# Antibody Fv variants against a Mesorhizobium CBS domain-containing protein

The target was a CBS domain-containing protein from Mesorhizobium.

Target sequence: MKSQAVLKPLTTARELVEAAIHFIPVGSIVSVRDIVAAVRKADPDLQVTDCELVETIMDRATLHGQFVCFDLRQV

Starting Fv, numbered sequentially along each chain: VH: EVQLVQSGAEVKKPGESLKISCKGSGYRFSYYYTGWVRQMPGKGLEWMGIILAALGIIRYSPSFQGQVTISADKSITTAYLQWSSLKASDTAMYYCARFITDGRTGWFDLWGQGTLVTVSS VL: DIVMTQTPLSSPVTLGQPASISCRSSQSLLKPSGYNSLSWLQQRPGQPPRLLIYEASNRFSGVPDRFSGSGAGTDFTLKISRVEAEDVGVYYCMQDYDGTITFGGGTKVEIK

Folding the sequences together gives this model.
């Protein structure tokens, strides 16, 4: 079971990701790199991993009918 | 507790500048969109734009793009609506409201009390 | 832009009787998630708007259960099962489907 300390950063991450993508139109492509960068800039002390952020982005983008570009690194 | 408090009513002349404010308290202000809505006398609601301070996102309604400036100061949890040169047609009630999204849909769940702006010669 | 059309423009109602307000959008508000991007607001005379219903049918906290929302896609309805004096005001639908926010023109509920 995740502690309150772990759940709080994940809740914050979800809130910022949801805000970042909400007004991006349905069917648009969402850049993982751009969203991760924006979230980290907004909350530099956010205690979540890049993997957790990517998972959050994928989950929230699906609810918006958006496509995800996995461009966090040179692949 | 959780609230939006707007600056007081304004009486101005055409050509004057104006900046009105909306202070959020009791929640993490910069992490939520704050929207501005105009209501002309006897008319309906018109969305003007929204701002998310934490991410630096500002979006304007096409009808208001270039007509007003929306900004925020995170340190005092305040959003602003600003005109460089008021017109008589800017006479209206202006509301701020918090926009909530759950990643599926969004809505305005918390509203300020309104700021009446009267522009007359 | 998505055009939101409300009917009727004015709804005079006898106290204790039902009221029904229609909102029609120019395109579907149904998101791929299965949720409709439609909310209902109430504006009492001289007051700011307040949220009644979000996601087409979810009643917001503190809203009496005589208010209910229904519909999907392009056609939505707000019902007041038994109108009370405090329900006088203007009701607006609102959409946030596609990168913009628009309101319906409003429906005035008044006691006859």
């Amino acid at each position: 079971m995740k502690s309150q300390a772990v759940l709080k950063p994940l809740t914050t991450a979800r809130e910022l990701v949801e805000a970042a993508i909400h007004f991006i139109p349905v069917g648009s492509i969402v850049s993982v790199r751009d969203i991760v960068a924006a979230v980290r800039k907004a909350d530099p002390d956010l205690q979540v991993t890049d993997c957790e952020l990517v998972e959050t982005i994928m989950d929230r983008a699906t609810l918006h009918g958006q496509f995800v570009c996995f461009d966090l690194r040179q692949v | 507790e959780v609230q939006l408090v707007q600056s007081g009513a304004e009486v101005k002349k055409p050509g004057e500048s104006l900046k009105i404010s909306c202070k959020g308290s009791g929640y993490r202000f910069s992490y939520y969109y704050t929207g501005w809505v105009r209501q002309m006398p006897g008319k309906g609601l018109e969305w003007m734009g929204i701002i998310l301070a934490a991410l630096g996102i500002i979006r304007y309604s096409p009808s208001f793009q270039g007509q007003v400036t929306i900004s925020a100061d995170k340190s005092i949890t305040t959003a602003y609506l600003q005109w460089s040169s008021l017109k008589a047609s800017d006479t209206a009630m202006y509301y701020c409201a918090r926009f909530i999204t759950d990643g599926r849909t969004g809505w305005f769940d918390l509203w300020g009390q309104g700021t009446l702006v009267t522009v007359s010669s | 832009d998505i055009v939101m059309t409300q009917t009727p423009l004015s709804s005079p109602v006898t106290l204790g009787q039902p009221a029904s307000i229609s909102c029609r959008s120019s395109q579907s508000l149904l998101k791929p998630s299965g949720y409709n991007s439609l909310s209902w607001l109430q504006q009492r005379p001289g007051q700011p708007p307040r949220l009644l219903i979000y996601e087409a049918s979810n009643r917001f906290s503190g809203v009496p259960d005589r208010f209910s929302g229904s519909g999907a896609g392009t056609d939505f309805t707000l019902k007041i099962s038994r109108v009370e004096a405090e329900d006088v005001g203007v009701y607006y639908c609102m959409q946030d489907y596609d990168g913009t926010i628009t309101f319906g023109g409003g429906t005035k509920v008044e006691i006859k």

All structures and outcomes described here were computed from models of the binding interface, and none was measured.

## 1. Light G99F

Light G99F, in CDR-L3, left predicted affinity about level with the starting design. The glycine had only grazed target F23, while the phenylalanine rested against target P25. This added nonpolar contact brought no clear benefit, and the change was not kept.

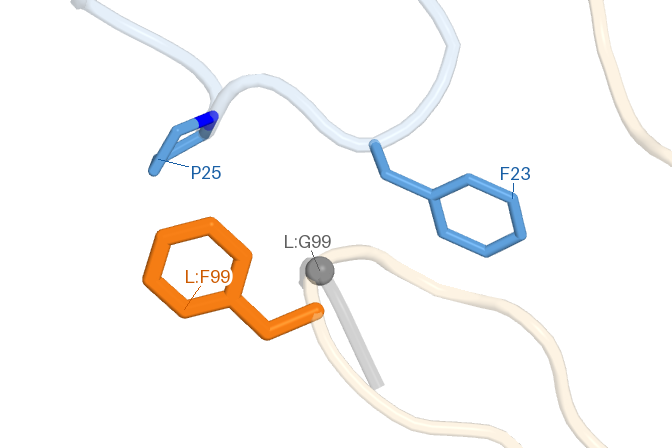
Light G99F near target F23 and P25, with the old side chain in gray, the new one in orange and target residues in blue. In every panel, a dashed line is a polar contact in that particular model; the text goes by what most predictions agree on, which may be fewer bonds.

## 2. Heavy R28P

With heavy R28P, in CDR-H1, predicted affinity stayed close to that of the start. Proline could not replace the arginine's hydrogen bond to target T12. Heavy Y31 also lost its contacts with target T12 and D43, and heavy T101 came away from target E18. New packing of heavy L55 on target A42 and heavy I57 on target A20 may have offset these losses. The start remained the best design so far.

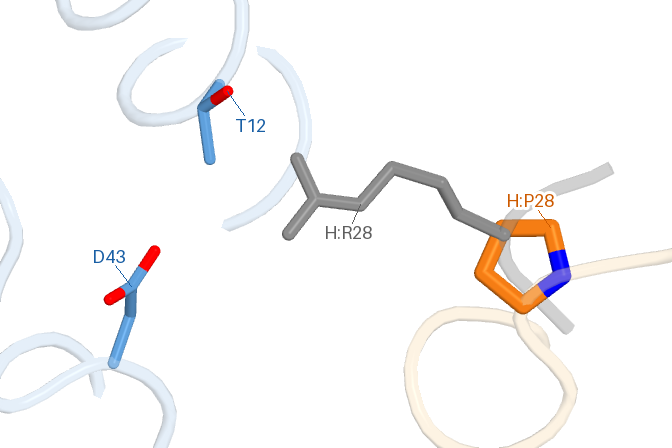
Heavy R28P with target T12 and D43.

## 3. Heavy D102K

Heavy D102K, in CDR-H3, increased predicted affinity over the start and was carried forward. The contacts did not explain the gain: the aspartate had only brushed target R60, the lysine found no lasting partner, and heavy T101 stopped packing against target E18. One possibility is that a positive charge suited the neighborhood of target E15 and E18 better than a negative one, since charges interact without touching.

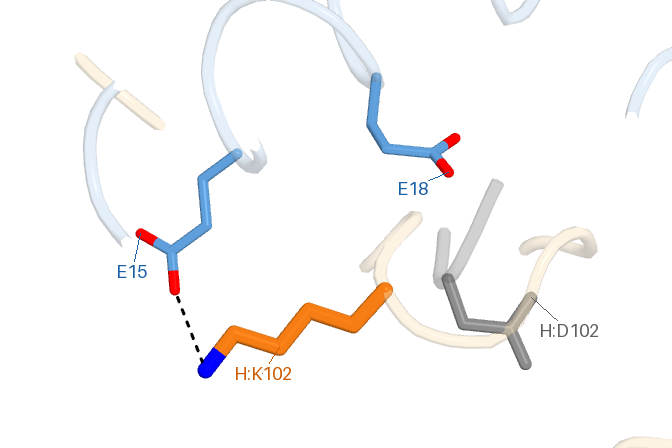
Heavy D102K with target E15 and E18.

## 4. Heavy Y33L

Adding heavy Y33L, in CDR-H1, to the D102K design made little difference to predicted affinity. Leucine kept the tyrosine's packing against target A19 and F23 but had no hydroxyl to bond with the A19 backbone. Heavy W47 reached target F23 and heavy L52 reached target A20, while heavy L55 left target A19. This repacking may have made up for the missing hydrogen bond. The tyrosine was retained.

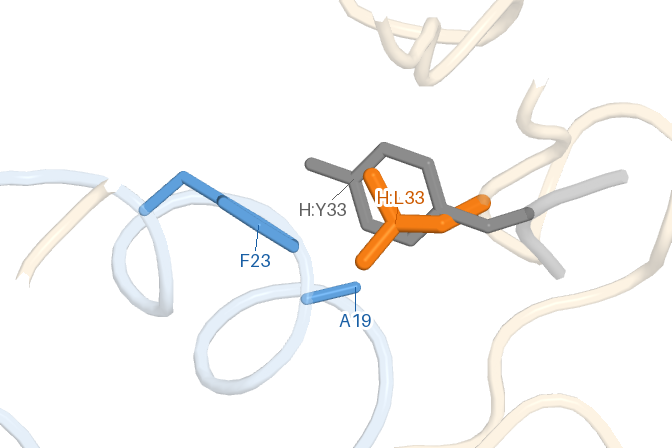
Heavy Y33L with target A19 and F23.

## 5. Heavy T101K

Predicted affinity decreased sharply with heavy T101K, in CDR-H3, and the change was dropped. In the best design so far, the threonine lay against target H22. The lysine variant could not be placed reliably on the target, so its contacts were unknown. A long, charged side chain may not have fitted where the compact threonine sat.

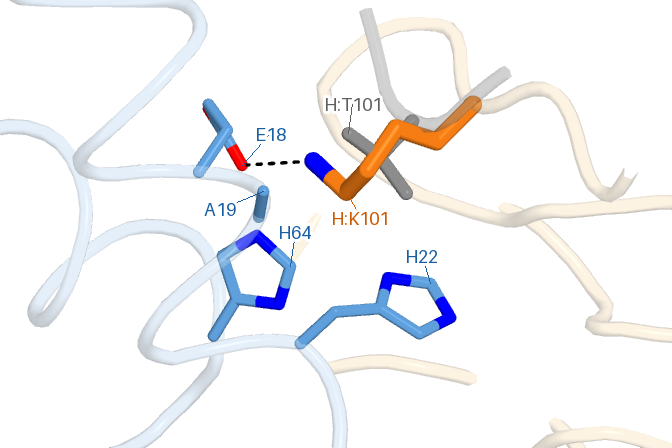
Heavy T101K with target E18, A19, H22 and H64.

## 6. Light S33W

Light S33W, in CDR-L1, roughly matched the best design so far in predicted affinity. The serine had packed against target L63, with a hydrogen bond joining their backbones. Tryptophan covered both target T62 and L63 and bonded to the T62 backbone instead. The larger residue apparently traded one workable arrangement for another, and the serine stayed.

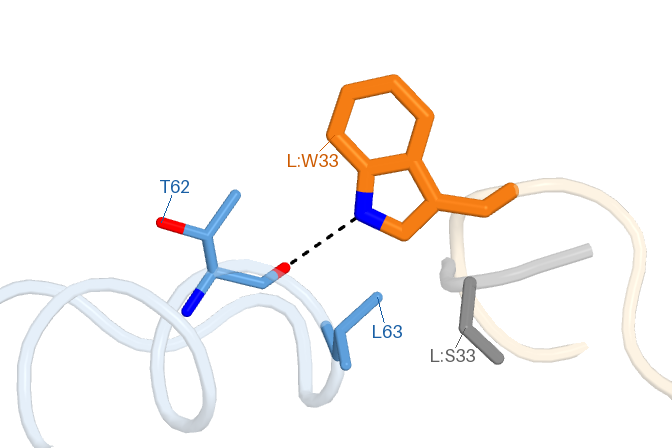
Light S33W with target T62 and L63.

## 7. Heavy R104G

Heavy R104G, in CDR-H3, increased predicted affinity, making heavy D102K+R104G the best design so far. The arginine's packing against target L63 gave way to a hydrogen bond from the glycine backbone to target H64, and heavy A54 settled against target A42. Glycine's flexibility may have let the loop backbone approach the target helix. Removing a positive charge near target R60 could also have helped.

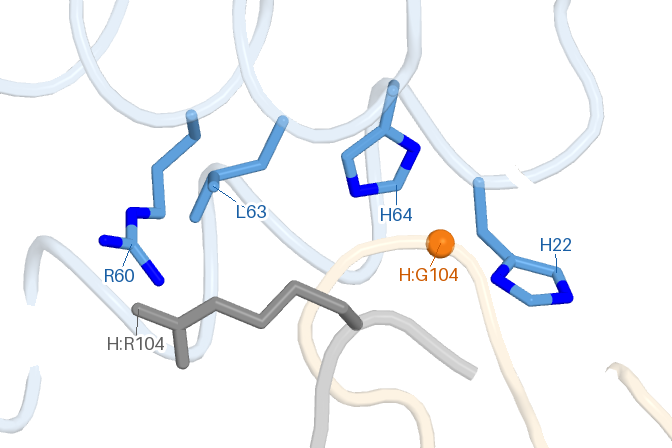
Heavy R104G with target H22, R60, L63 and H64.

## 8. Heavy Y31Q

Relative to the D102K+R104G design, heavy Y31Q in CDR-H1 decreased predicted affinity and was not kept. The tyrosine had packed against target T12, L16 and D43 and hydrogen-bonded to D43. Glutamine preserved that bond but packed only against L16. Elsewhere, heavy R28 gained a hydrogen bond to target T12, and heavy F99 lost its packing with target F23. Because the D43 bond survived, the broad aromatic surface was probably what glutamine failed to replace.

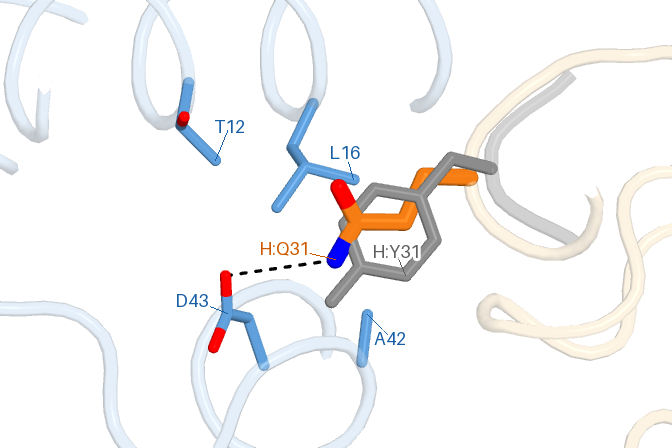
Heavy Y31Q with target T12, L16, A42 and D43.

## 9. Heavy R59M

Predicted affinity held steady with heavy R59M, in CDR-H2, so the arginine remained. Both side chains lay against target F23. This suggested that the contact depended on the nonpolar stretch of a long side chain, which methionine also offers, more than on charge.

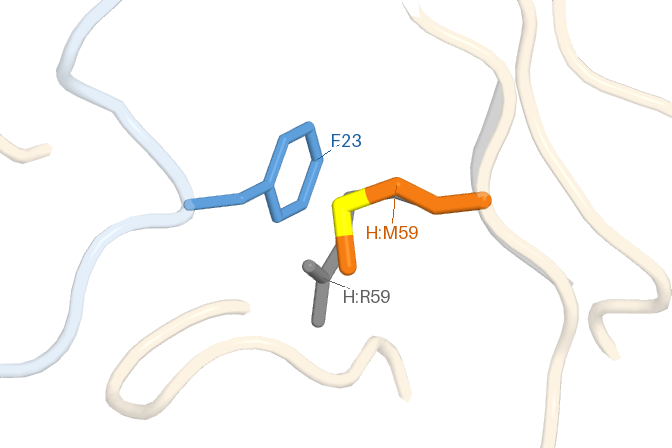
Heavy R59M with target F23.

## 10. Heavy A54V

Heavy A54V, in CDR-H2, decreased predicted affinity and was set aside. Valine touched target A42 as alanine had, but heavy Y31 lost its packing against target D43 and heavy L55 left target A19. New contacts from heavy I57 to target A20 and from the heavy G104 backbone to target E18 did not compensate. The branched side chain may have pushed its neighbors out of position.

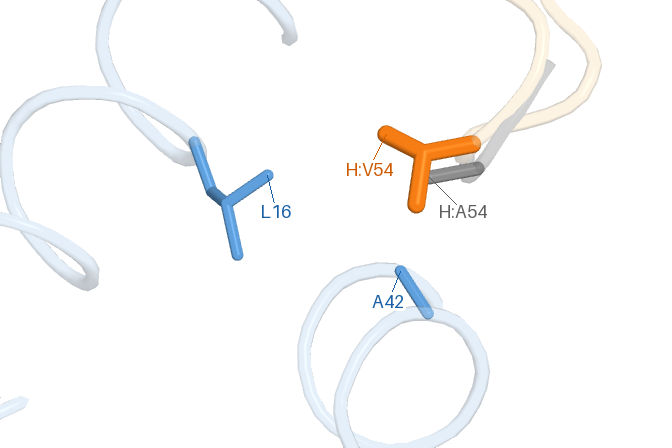
Heavy A54V with target L16 and A42.

## 11. Heavy L55I

The design with heavy L55I, in CDR-H2, had about the same predicted affinity as the best design so far. Leucine had spanned a nonpolar patch of target L16, A19, A20, A38 and A42, whereas isoleucine reached only A20 and A38. A hydrophobic residue covering part of the patch seemed to be enough. The change was not carried forward.

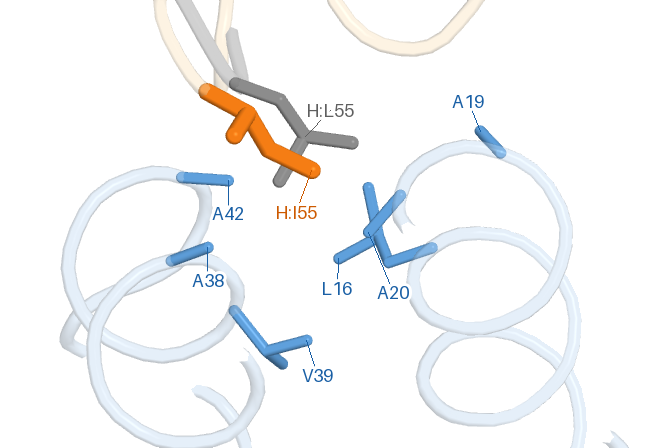
Heavy L55I with target L16, A19, A20, A38, V39 and A42.

## 12. Heavy I57Y

A decrease in predicted affinity followed heavy I57Y, in CDR-H2, and the isoleucine was kept. It had sat just within reach of target A19 and A20. The tyrosine made no stable contact of its own, and heavy L55 lost its packing against target A19. That contact had also gone with L55I at no clear cost, so it was an incomplete explanation. The ring may simply have been too bulky here.

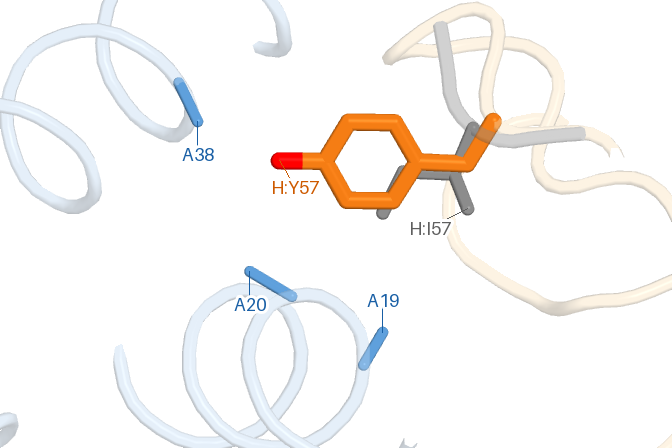
Heavy I57Y with target A19, A20 and A38.

## 13. Heavy A54S

Heavy A54S decreased predicted affinity and was not retained. Where alanine had packed against target A42, serine only skimmed target L16 and A42. A hydroxyl is costly to shield from water without a bonding partner, and it probably suited this nonpolar patch poorly. Together with A54V, the result pointed to a position that preferred a side chain both small and nonpolar.

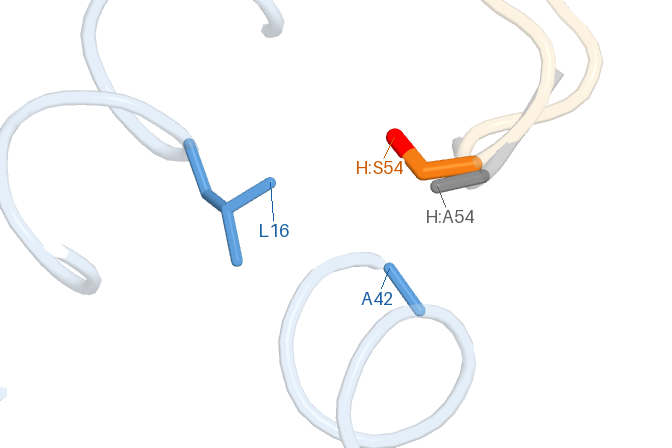
Heavy A54S with target L16 and A42.

## 14. Heavy G103N

Predicted affinity increased when heavy G103N, in CDR-H3, was added to D102K+R104G, and the change was carried forward. Asparagine kept the glycine's backbone hydrogen bond to target E18, added a hydrogen bond to target R60 and packed against target L63. The heavy G104 backbone also bonded to target E18, although heavy L52 came away from target A19. The short, neutral amide plausibly helped the loop bridge the target helices bearing E18 and R60.

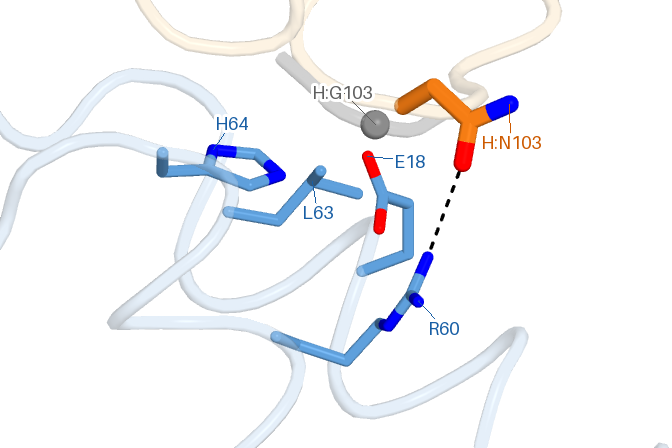
Heavy G103N with target E18, R60, L63 and H64.

## 15. Heavy Y33M

Heavy Y33M caused a large decrease in predicted affinity from the best design so far and was dropped. Methionine still packed against target A19 and F23 but lost the hydrogen bond to the A19 backbone. Heavy A54 left target A42, and heavy L55 left target A19 and A42, while heavy W47, L52 and I57 gained contacts with target F23, A19 and A20, respectively.

Y33L had lost the same hydrogen bond without a clear penalty, so that bond alone could not explain the result. The more flexible methionine may have supported the neighboring CDR-H2 packing less well. The two changes were also made alongside different CDR-H3 sequences, which limited the comparison.

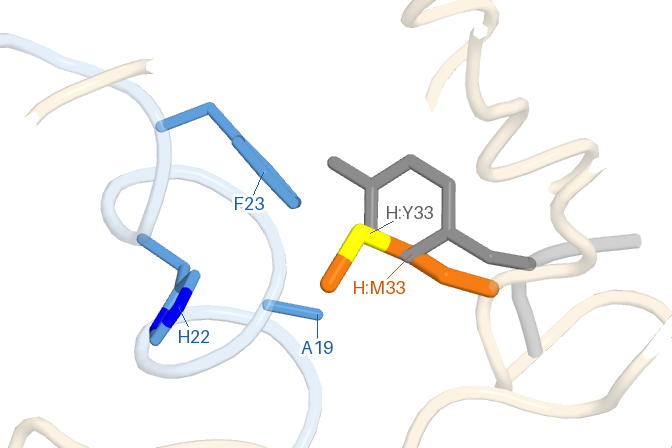
Heavy Y33M with target A19, H22 and F23.

## The best design overall

The best design carried heavy D102K+G103N+R104G, all in CDR-H3. Its predicted affinity was far higher than that of the start, and its interface was modelled with confidence.

Final sequence: VH: EVQLVQSGAEVKKPGESLKISCKGSGYRFSYYYTGWVRQMPGKGLEWMGIILAALGIIRYSPSFQGQVTISADKSITTAYLQWSSLKASDTAMYYCARFITKNGTGWFDLWGQGTLVTVSS VL: DIVMTQTPLSSPVTLGQPASISCRSSQSLLKPSGYNSLSWLQQRPGQPPRLLIYEASNRFSGVPDRFSGSGAGTDFTLKISRVEAEDVGVYYCMQDYDGTITFGGGTKVEIK

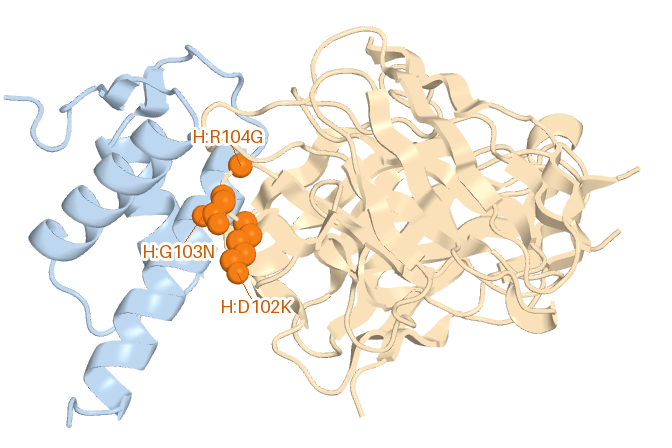
The whole final complex, with the target in pale blue, the binder in pale orange and the side chains that differ from the start as orange spheres.

## What this target wants from a binder

The predictions favored a CDR-H3 that hydrogen-bonded to target E18, R60 and H64, using asparagine at heavy 103 and glycine at heavy 104. They preferred lysine to aspartate at heavy 102, and the compact threonine to lysine at heavy 101, beside target H22.

On the nonpolar patch around target L16, A19, A20, A38 and A42, they favored tyrosine at heavy 31, alanine at heavy 54 and leucine or isoleucine at heavy 55. Target F23 accepted tyrosine or leucine at heavy 33 and arginine or methionine at heavy 59. Heavy I50 and F99 and light P32 and D96 also contacted the target but were never varied.

The changes to avoid, by predicted affinity, were above all heavy T101K and Y33M, followed by heavy Y31Q, A54V, A54S and I57Y. Large aromatic residues at light 33 and 99 made new contacts without a predicted gain.